# Substitutions in an antibody Fv against an HMA domain-containing protein

The target is an HMA domain-containing protein: MIRFSVPDMNCGHCTASIEKAIVTIDPHATVTCDLTARSVEVDSALDESALKAAILDAGYGSERQT

The starting Fv, with VH and VL each numbered sequentially: VH: QVQLVQSGAEVKKPGSSVKVSCKASGGSLDSYLVSWVRQAPGQGLEYLGYINPRFDIANYNEKFKGRVTITADKSTSTAYMELSSLRSEDTAVYYCARTSRTSSSSSPKKMVWGQGTMVTVSS VL: DVVMTQSPLSLPVTLGQPASISCRSSQSVLYGGAKIRVNWFQQRPGQSPRRLIYKNSNRASGVPDRFSGSGSGTDFTLKISRVEAEDVGVYYCMQEGLFTNTFGQGTKLEIK

Predicted starting complex, target first:
């Protein structure tokens, strides 16, 4: 489970785009977006750098949270 | 409780196509990954591919690329697997299975299997 | 493609005794460095498969606690602490890949 801050994620379209980008690469991933916290939680076989790249491909910058 | 109900057994000639349906009773496909698996008589399980119906994303086992197509119709909660250019070695029971794309520590991911569809390819 | 190799392929066991089934993957990571995730399935005679274990060690809902999964890297194990008559069947490991999944050959568990 890895959590990211995604400051520019502000709507349901944003969350769907991020989820789609991740599950396109890992179909078994679980993606939970929190619009209030501007955070994305991911359970995936992908590592942090691959997940950041997928989120960026959806159009969003991200930083790992602890 | 959600059930996966598959279409009935089929007998096909070599070179033809078969399309097997998998209907989710009592539920939607939107939050699930739907997989297709086959088993030839007396043999092990073989994965064919999957579809994510929400995003219409499908991928296939390289062995079957070019011959297999997996689709979903969200309005009828039905997934389909079509296999073309059938050969005798395609004789098998074909299963659909669905897995939730959401889970938590207190709600383990559920996996539900269809009853299987026998496809016999015979000249 | 990741090849999953099971051993043994045939496993005769005395009732009440432990059983262990091994599965080895041909790779320690998937394409792009992704981790290997293994499911274990049971198929009783004449039935559809049933998932026992997911993500290497998580027991699926309704699966008795005598079943356990372990492993990482290339080596994965399903254990049955005390075999019961209802455990007869074929057991499969499967790796969850990025584009597709791959089953092992199966292990037929029989009561001696």
């Amino acid at each position: 489970m890895i959590r990211f801050s995604v400051p520019d994620m502000n709507c349901g379209h944003c969350t769907a785009s991020i989820e789609k980008a991740i599950v396109t690469i890992d179909p078994h991933a679980t993606v939970t977006c929190d619009l209030t916290a501007r955070s994305v939680e991911v359970d995936s076989a992908l590592d942090e750098s691959a997940l950041k790249a997928a989120i960026l491909d959806a159009g969003y910058g991200s930083e790992r949270q602890t | 409780q959600v059930q996966l109900v598959q279409s009935g057994a089929e007998v096909k000639k070599p070179g033809s196509s078969v399309k097997v349906s998998c209907k989710a009773s009592g539920g939607s496909l939107d939050s699930y990954l739907v997989s297709w698996v086959r088993q030839a008589p007396g043999q092990g399980l073989e994965y064919l591919g999957y579809i994510n119906p929400r995003f219409d994303i499908a991928n296939y086992n390289e062995k079957f690329k070019g011959r297999v197509t997996i689709t979903a119709d969200k309005s009828t909660s039905t997934a389909y697997m079509e296999l073309s250019s059938l050969r005798s070695e395609d004789t098998a029971v074909y299963y659909c299975a669905r897995t939730s794309r959401t889970s938590s520590s207190s709600s383990p991911k559920k996996m539900v299997w269809g009853q299987g569809t026998m496809v016999t390819v015979s000249s | 493609d990741v090849v999953m190799t099971q051993s043994p392929l045939s496993l005769p066991v005395t009732l009440g005794q432990p059983a262990s089934i091994s599965c080895r993957s041909s790779q320690s990571v998937l394409y792009g460095g992704a981790k290997i995730r293994v499911n274990w399935f049971q198929q009783r005679p004449g039935q559809s498969p049933r998932r026992l274990i997911y993500k290497n060690s998580n027991r699926a809902s309704g699966v008795p606690d005598r079943f356990s999964g372990s492993g990482s890297g290339t080596d994965f194990t399903l254990k049955i602490s005390r075999v019961e008559a209802e455990d007869v069947g074929v057991y499969y490991c499967m790796q969850e890949g990025l584009f597709t999944n791959t089953f092992g050959q199966g292990t037929k568990l029989e009561i001696k």

All structures here are computed models of the binder with its target, and the binding outcomes are predicted from them rather than measured.

1. Q: What does VH Leu33Ser, in CDR-H1, do to binding? A: Predicted affinity is far lower, and the starting design remains the incumbent. Leucine rests against Pro27 in a target loop, which serine hardly reaches. A new hydrogen bond from the VL Gly97 backbone to target His28 does not compensate. The proline ring probably needs a larger, nonpolar partner.

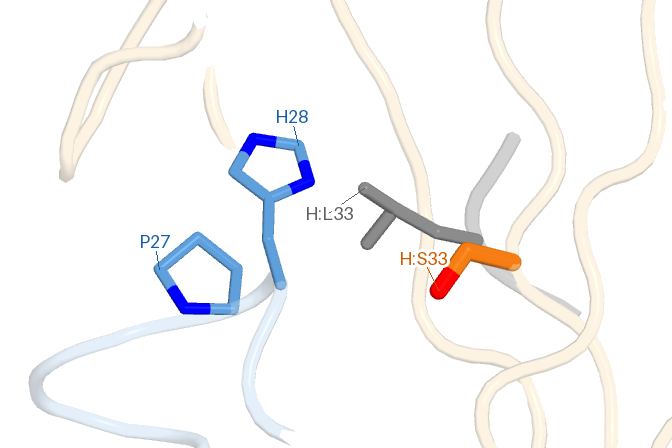
VH Leu33Ser, with the old side chain gray, the new one orange, and target Pro27 and His28 blue. In every panel, a dashed line is a polar contact in that particular model; the text goes by what most predictions agree on, which may be fewer bonds.

2. Q: How does VL Arg37Lys, in CDR-L1, fare? A: It is predicted to weaken binding and is dropped. Lysine keeps arginine's contact with target Ala45 but loses its salt bridge to target Asp26. Positive charge alone seems insufficient, and arginine's broad, flat end may fit these loops better.

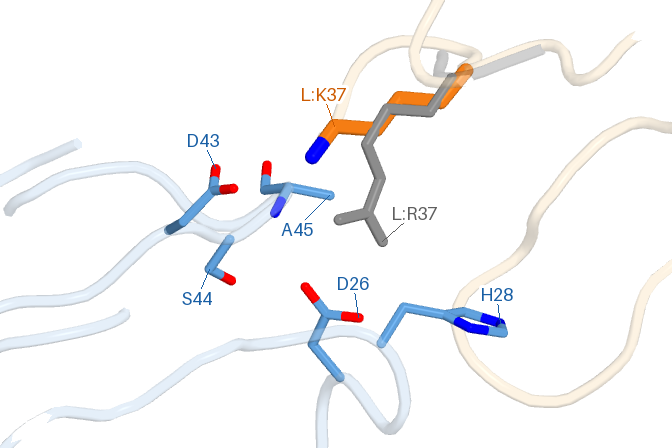
VL Arg37Lys beside target Asp26, His28, Asp43, Ser44 and Ala45.

3. Q: What follows from VH Thr102Leu, in CDR-H3? A: Predicted affinity is about the same, so the incumbent stays. Threonine only grazes target Thr30, and leucine only grazes target His28. Packing gained elsewhere, including VH Ile57 against target Lys20 and Val23, may offset the loss of CDR-H3 hydrogen bonds and of the salt bridge between VL Lys55 and target Asp43.

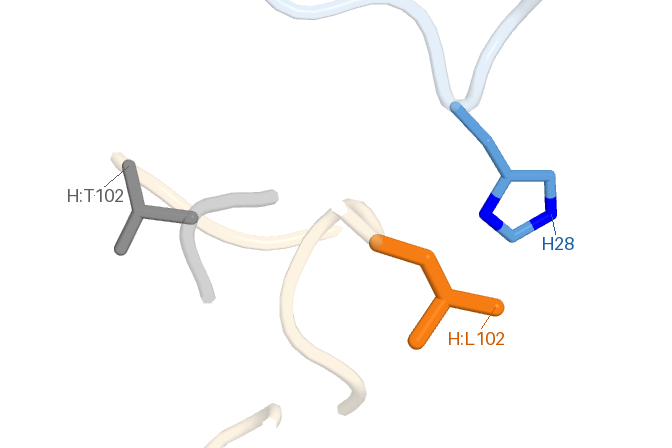
VH Thr102Leu near target His28, with the old binder laid onto the new pose.

4. Q: What happens when VH Val34Ile in CDR-H1 accompanies VL Val38Leu in CDR-L1? A: The pair is predicted to be harmless but offers no gain, and it is not kept. Neither position makes lasting contact with the target, before or after. Elsewhere, VH Phe55 gains contact with target Ala16, while VH Arg101 loses its backbone hydrogen bond to target Thr30.

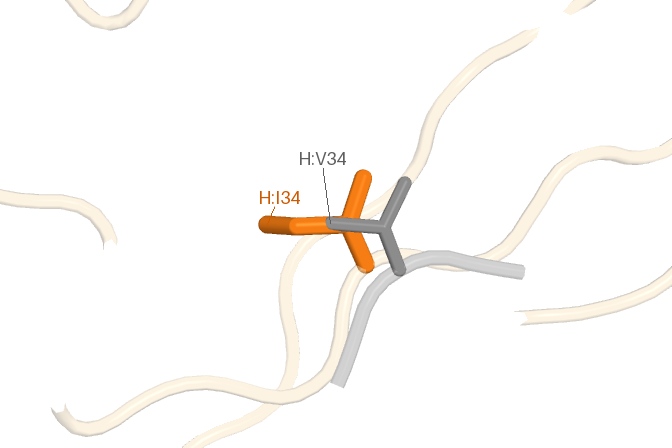
VH Val34Ile, with no target residue close enough to be drawn.

5. Q: What is the effect of VL Gly32Leu, in CDR-L1? A: Predicted affinity increases, and this variant becomes the incumbent. Glycine makes no stable contact, whereas leucine meets target Leu46, plausibly burying nonpolar loop surface. Shifts nearby may also contribute: VL Arg37 moves its salt bridge from target Asp26 to Asp43, and VH Lys109 also pairs with that Asp43.

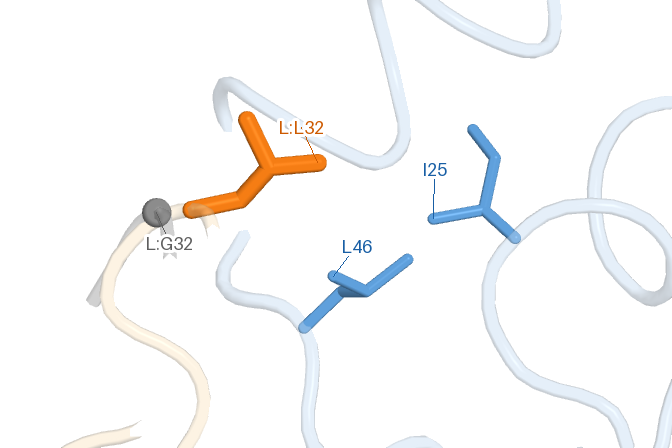
VL Gly32Leu beside target Ile25 and Leu46.

6. Q: How does VH Phe55Val, in CDR-H2, compare with the incumbent? A: The predicted effect is strongly negative, so phenylalanine stays. Its ring spans Ala16, Glu19, Lys20 and Val23 on the target helix, while valine reaches only Lys20. The short, branched side chain apparently cannot cover this face. The salt bridge from VH Lys109 to target Asp43 also disappears.

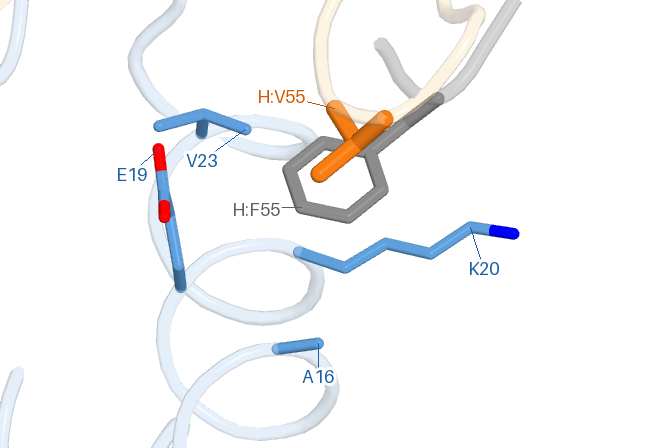
VH Phe55Val with target Ala16, Glu19, Lys20 and Val23.

7. Q: What comes of combining VL Leu32Trp and VL Arg37Lys in CDR-L1? A: Predicted affinity decreases sharply, and both are discarded. Tryptophan keeps the contact with target Leu46 and extends to Ile25 and Ala50. Lysine, however, gives up arginine's salt bridge to target Asp43 and hydrogen bond to the target Ser44 backbone, and only brushes Ala45. CDR-H3 loses contacts too. The lysine is a suspect because it was unfavorable alone, but tryptophan's own effect is not isolated.

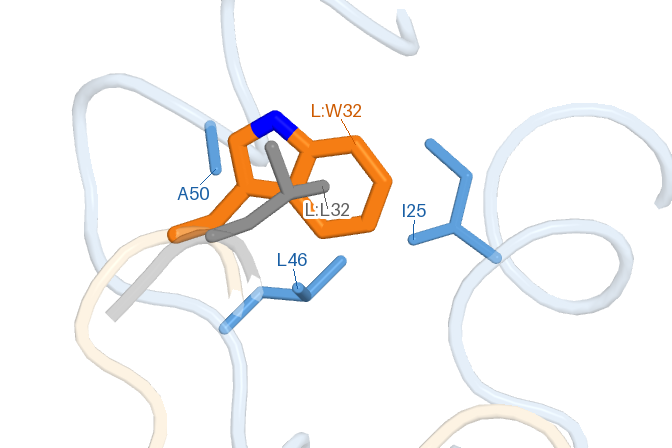
VL Leu32Trp near target Ile25, Leu46 and Ala50.

8. Q: How do VH Ser103Thr in CDR-H3 and VL Glu96His in CDR-L3 fare together? A: They are predicted to be harmful, and the incumbent stands. Threonine keeps serine's contact with Thr30 on a target strand and adds a hydrogen bond to target Thr32. Histidine, like glutamate, lies against target His28. Removing a negative charge there may cost something, as may the lost salt bridge between VH Lys109 and target Asp43, but neither substitution can be singled out.

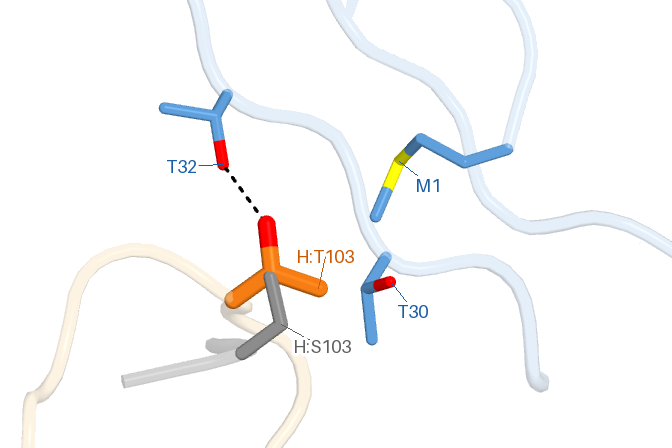
VH Ser103Thr with target Met1, Thr30 and Thr32.

9. Q: What do VH Arg54Lys in CDR-H2 and VH Arg101Leu in CDR-H3 do together? A: They are predicted to strengthen binding, and both enter the incumbent. Lysine preserves the salt bridge to target Glu19. Leucine trades arginine's salt bridge to the same glutamate, and a backbone hydrogen bond to target Thr30, for packing against target His28. Perhaps one positive partner satisfies Glu19 and covering the histidine ring is worth more, though the credit belongs to the pair.

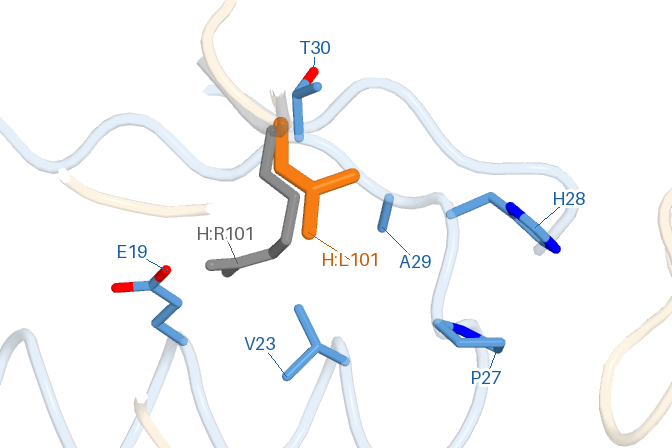
VH Arg101Leu among target residues including Glu19, Pro27, His28 and Thr30.

10. Q: What results from VH Phe55Leu in CDR-H2 with VL Asn101Gln in CDR-L3? A: Predicted affinity is lower, so neither is retained. Leucine still touches target Glu19, Lys20 and Val23 and adds a backbone hydrogen bond to Lys20. Glutamine keeps the hydrogen bond to target His28 and also presses against it. Despite the added contacts, the backbone hydrogen bond between VL Lys35 and target Ala45 is lost. That loss or the missing aromatic ring could be responsible.

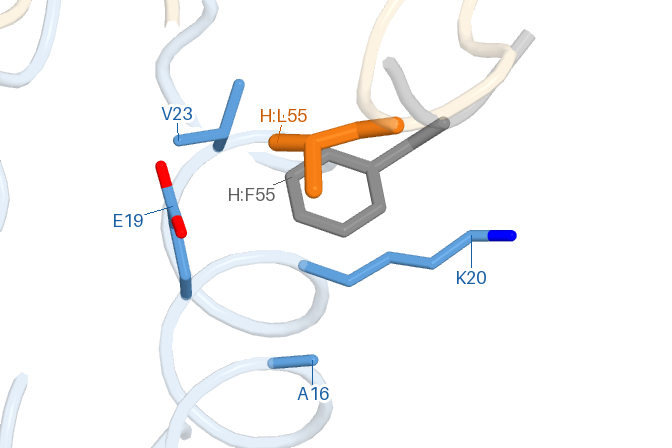
VH Phe55Leu beside target Ala16, Glu19, Lys20 and Val23.

11. Q: How does binding respond to VH Lys54His in CDR-H2 plus VL Leu98Trp in CDR-L3? A: The variant is predicted to weaken binding greatly and is set aside. Histidine, shorter and mostly uncharged, loses the salt bridge to target Glu19. Tryptophan spreads beyond target Asp26 to Ile25, Ala45 and Leu46, while VL Lys35 loses its backbone hydrogen bond to Ala45. An unpaired glutamate and crowding by tryptophan are both plausible causes.

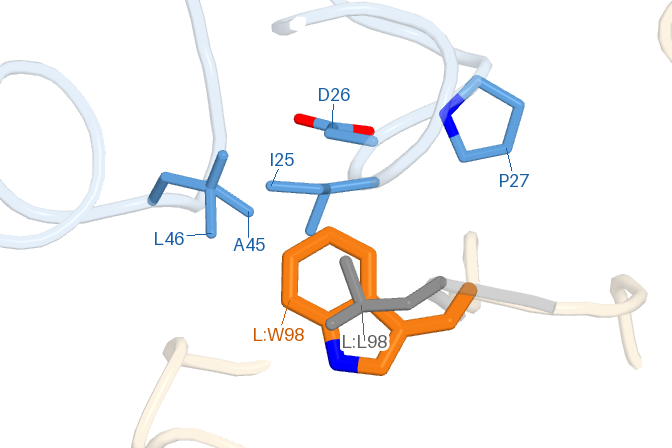
VL Leu98Trp with target Ile25, Asp26, Pro27, Ala45 and Leu46.

12. Q: What does VL Arg37Tyr do in CDR-L1? A: The predicted effect is roughly neutral, and arginine stays. Tyrosine remains against target Ala45 but gives up the salt bridge to target Asp26 and the contact with His28. The bridge therefore seems dispensable here. Since lysine fared poorly, a broad, flat side chain may matter more than charge.

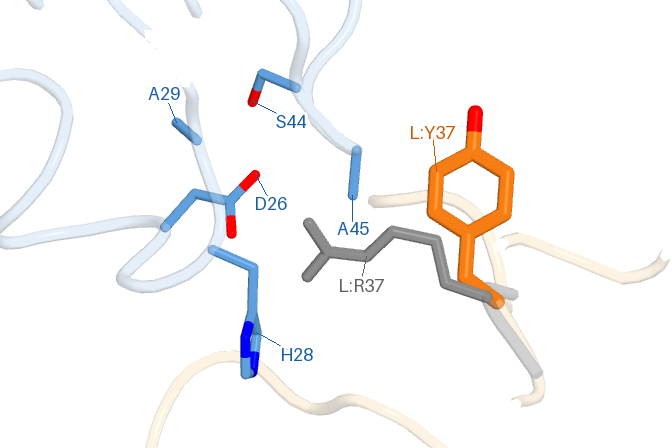
VL Arg37Tyr near target Asp26, His28, Ala29, Ser44 and Ala45.

13. Q: How does VH Leu33Val, in CDR-H1, turn out? A: Predicted affinity decreases, and leucine is retained. In the incumbent, leucine only skims target Pro27 and His28, and valine skims Pro27 alone. Such faint contacts explain little, although the results with valine and serine both suggest that leucine's reach matters.

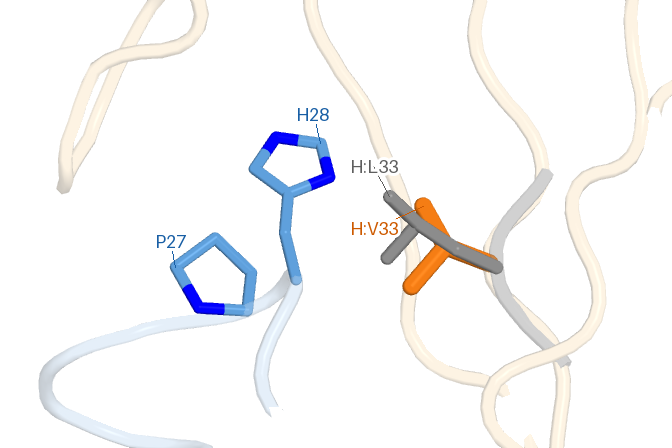
VH Leu33Val beside target Pro27 and His28.

14. Q: What is the effect of VH Ser31Asn, also in CDR-H1? A: Predicted affinity is essentially unchanged, and the incumbent remains. Serine hydrogen-bonds to target Glu19, whereas asparagine makes no lasting contact. The bond may add little because VH Lys54 already pairs with that glutamate.

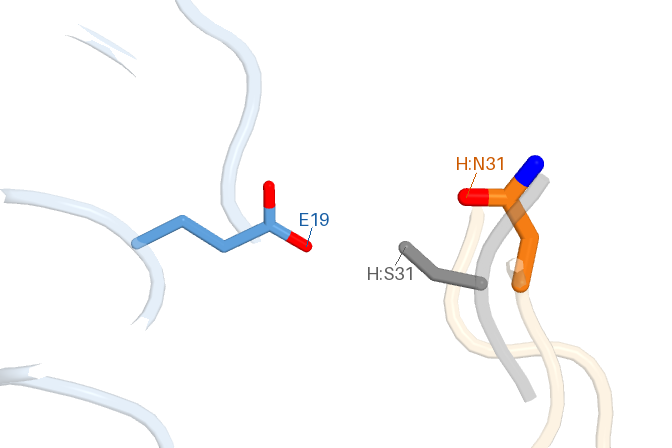
VH Ser31Asn near target Glu19.

15. Q: What happens with VL Asn101Asp, in CDR-L3? A: Predicted affinity is higher, making this variant the incumbent. Both side chains hydrogen-bond to target His28, so the contacts alone do not explain the gain. Aspartate has nearly the same shape, and its negative charge may make it a better acceptor for the histidine.

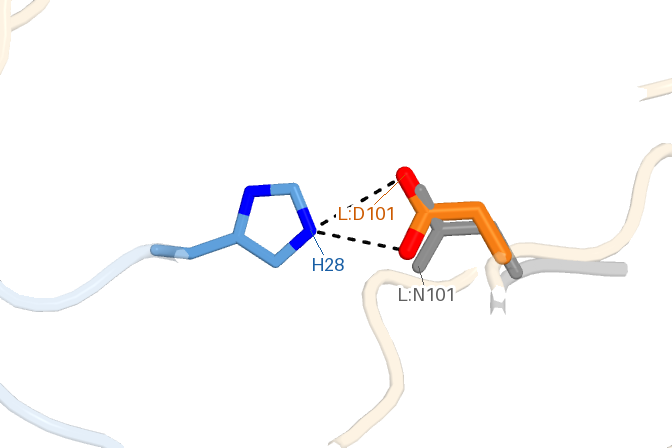
VL Asn101Asp beside target His28.

16. Q: How does VL Lys35Arg, in CDR-L1, compare? A: Predicted affinity stays about level, so lysine is kept. The backbone hydrogen bond with target Ala45 persists, and arginine adds a bond to the target Ser44 backbone. Meanwhile VL Arg37 switches its salt bridge from target Asp26 to Asp43. The useful contact at VL position 35 may be the backbone one, which either residue supplies.

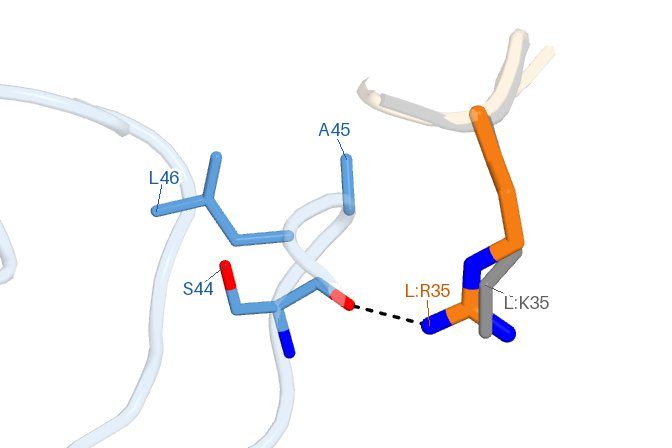
VL Lys35Arg with target Ser44, Ala45 and Leu46.

The best design is variant 15, which carries VH Arg54Lys, VH Arg101Leu, VL Gly32Leu and VL Asn101Asp. Its predicted affinity is far higher than that of the starting design, and its interface is modeled with confidence.

Its sequence: VH: QVQLVQSGAEVKKPGSSVKVSCKASGGSLDSYLVSWVRQAPGQGLEYLGYINPKFDIANYNEKFKGRVTITADKSTSTAYMELSSLRSEDTAVYYCARTSLTSSSSSPKKMVWGQGTMVTVSS VL: DVVMTQSPLSLPVTLGQPASISCRSSQSVLYLGAKIRVNWFQQRPGQSPRRLIYKNSNRASGVPDRFSGSGSGTDFTLKISRVEAEDVGVYYCMQEGLFTDTFGQGTKLEIK

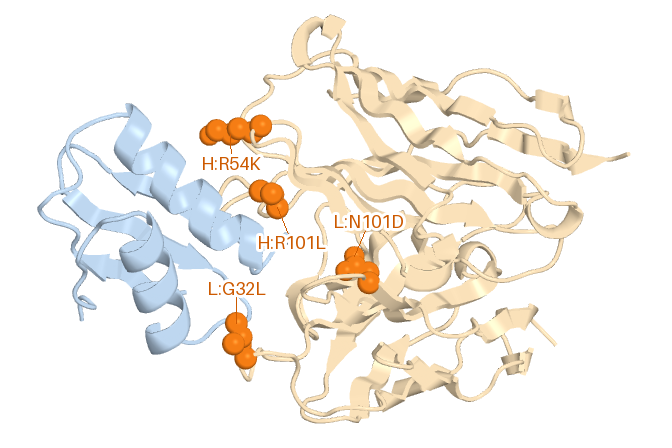
The whole final complex, with the target pale blue, the binder pale orange, and side chains that differ from the start as orange spheres.

On the target helix, the predictions favor an aromatic ring at VH Phe55 and a positive partner for target Glu19, such as VH Lys54. Near target Pro27 they favor VH Leu33. Around target His28 they favor a short, acidic acceptor at VL Asp101 and nonpolar packing by VH Leu101, the latter introduced only together with VH Lys54. On the loop holding target Ala45 and Leu46, they favor hydrophobic VL Leu32, arginine or tyrosine at VL position 37, and probably an intact backbone hydrogen bond from VL Lys35. VH Tyr50, Ile57 and Lys109 and VL Ala34 and Lys55 also line the interface, but their preferences are untested.

The predictions argue against smaller side chains at VH positions 33 and 55 and against lysine at VL position 37. Tryptophan at VL position 32 or 98 and histidine at VH position 54 or VL position 96 deserve caution, though each appears only as half of an unfavorable pair. Extra contacts alone do not reliably raise predicted affinity.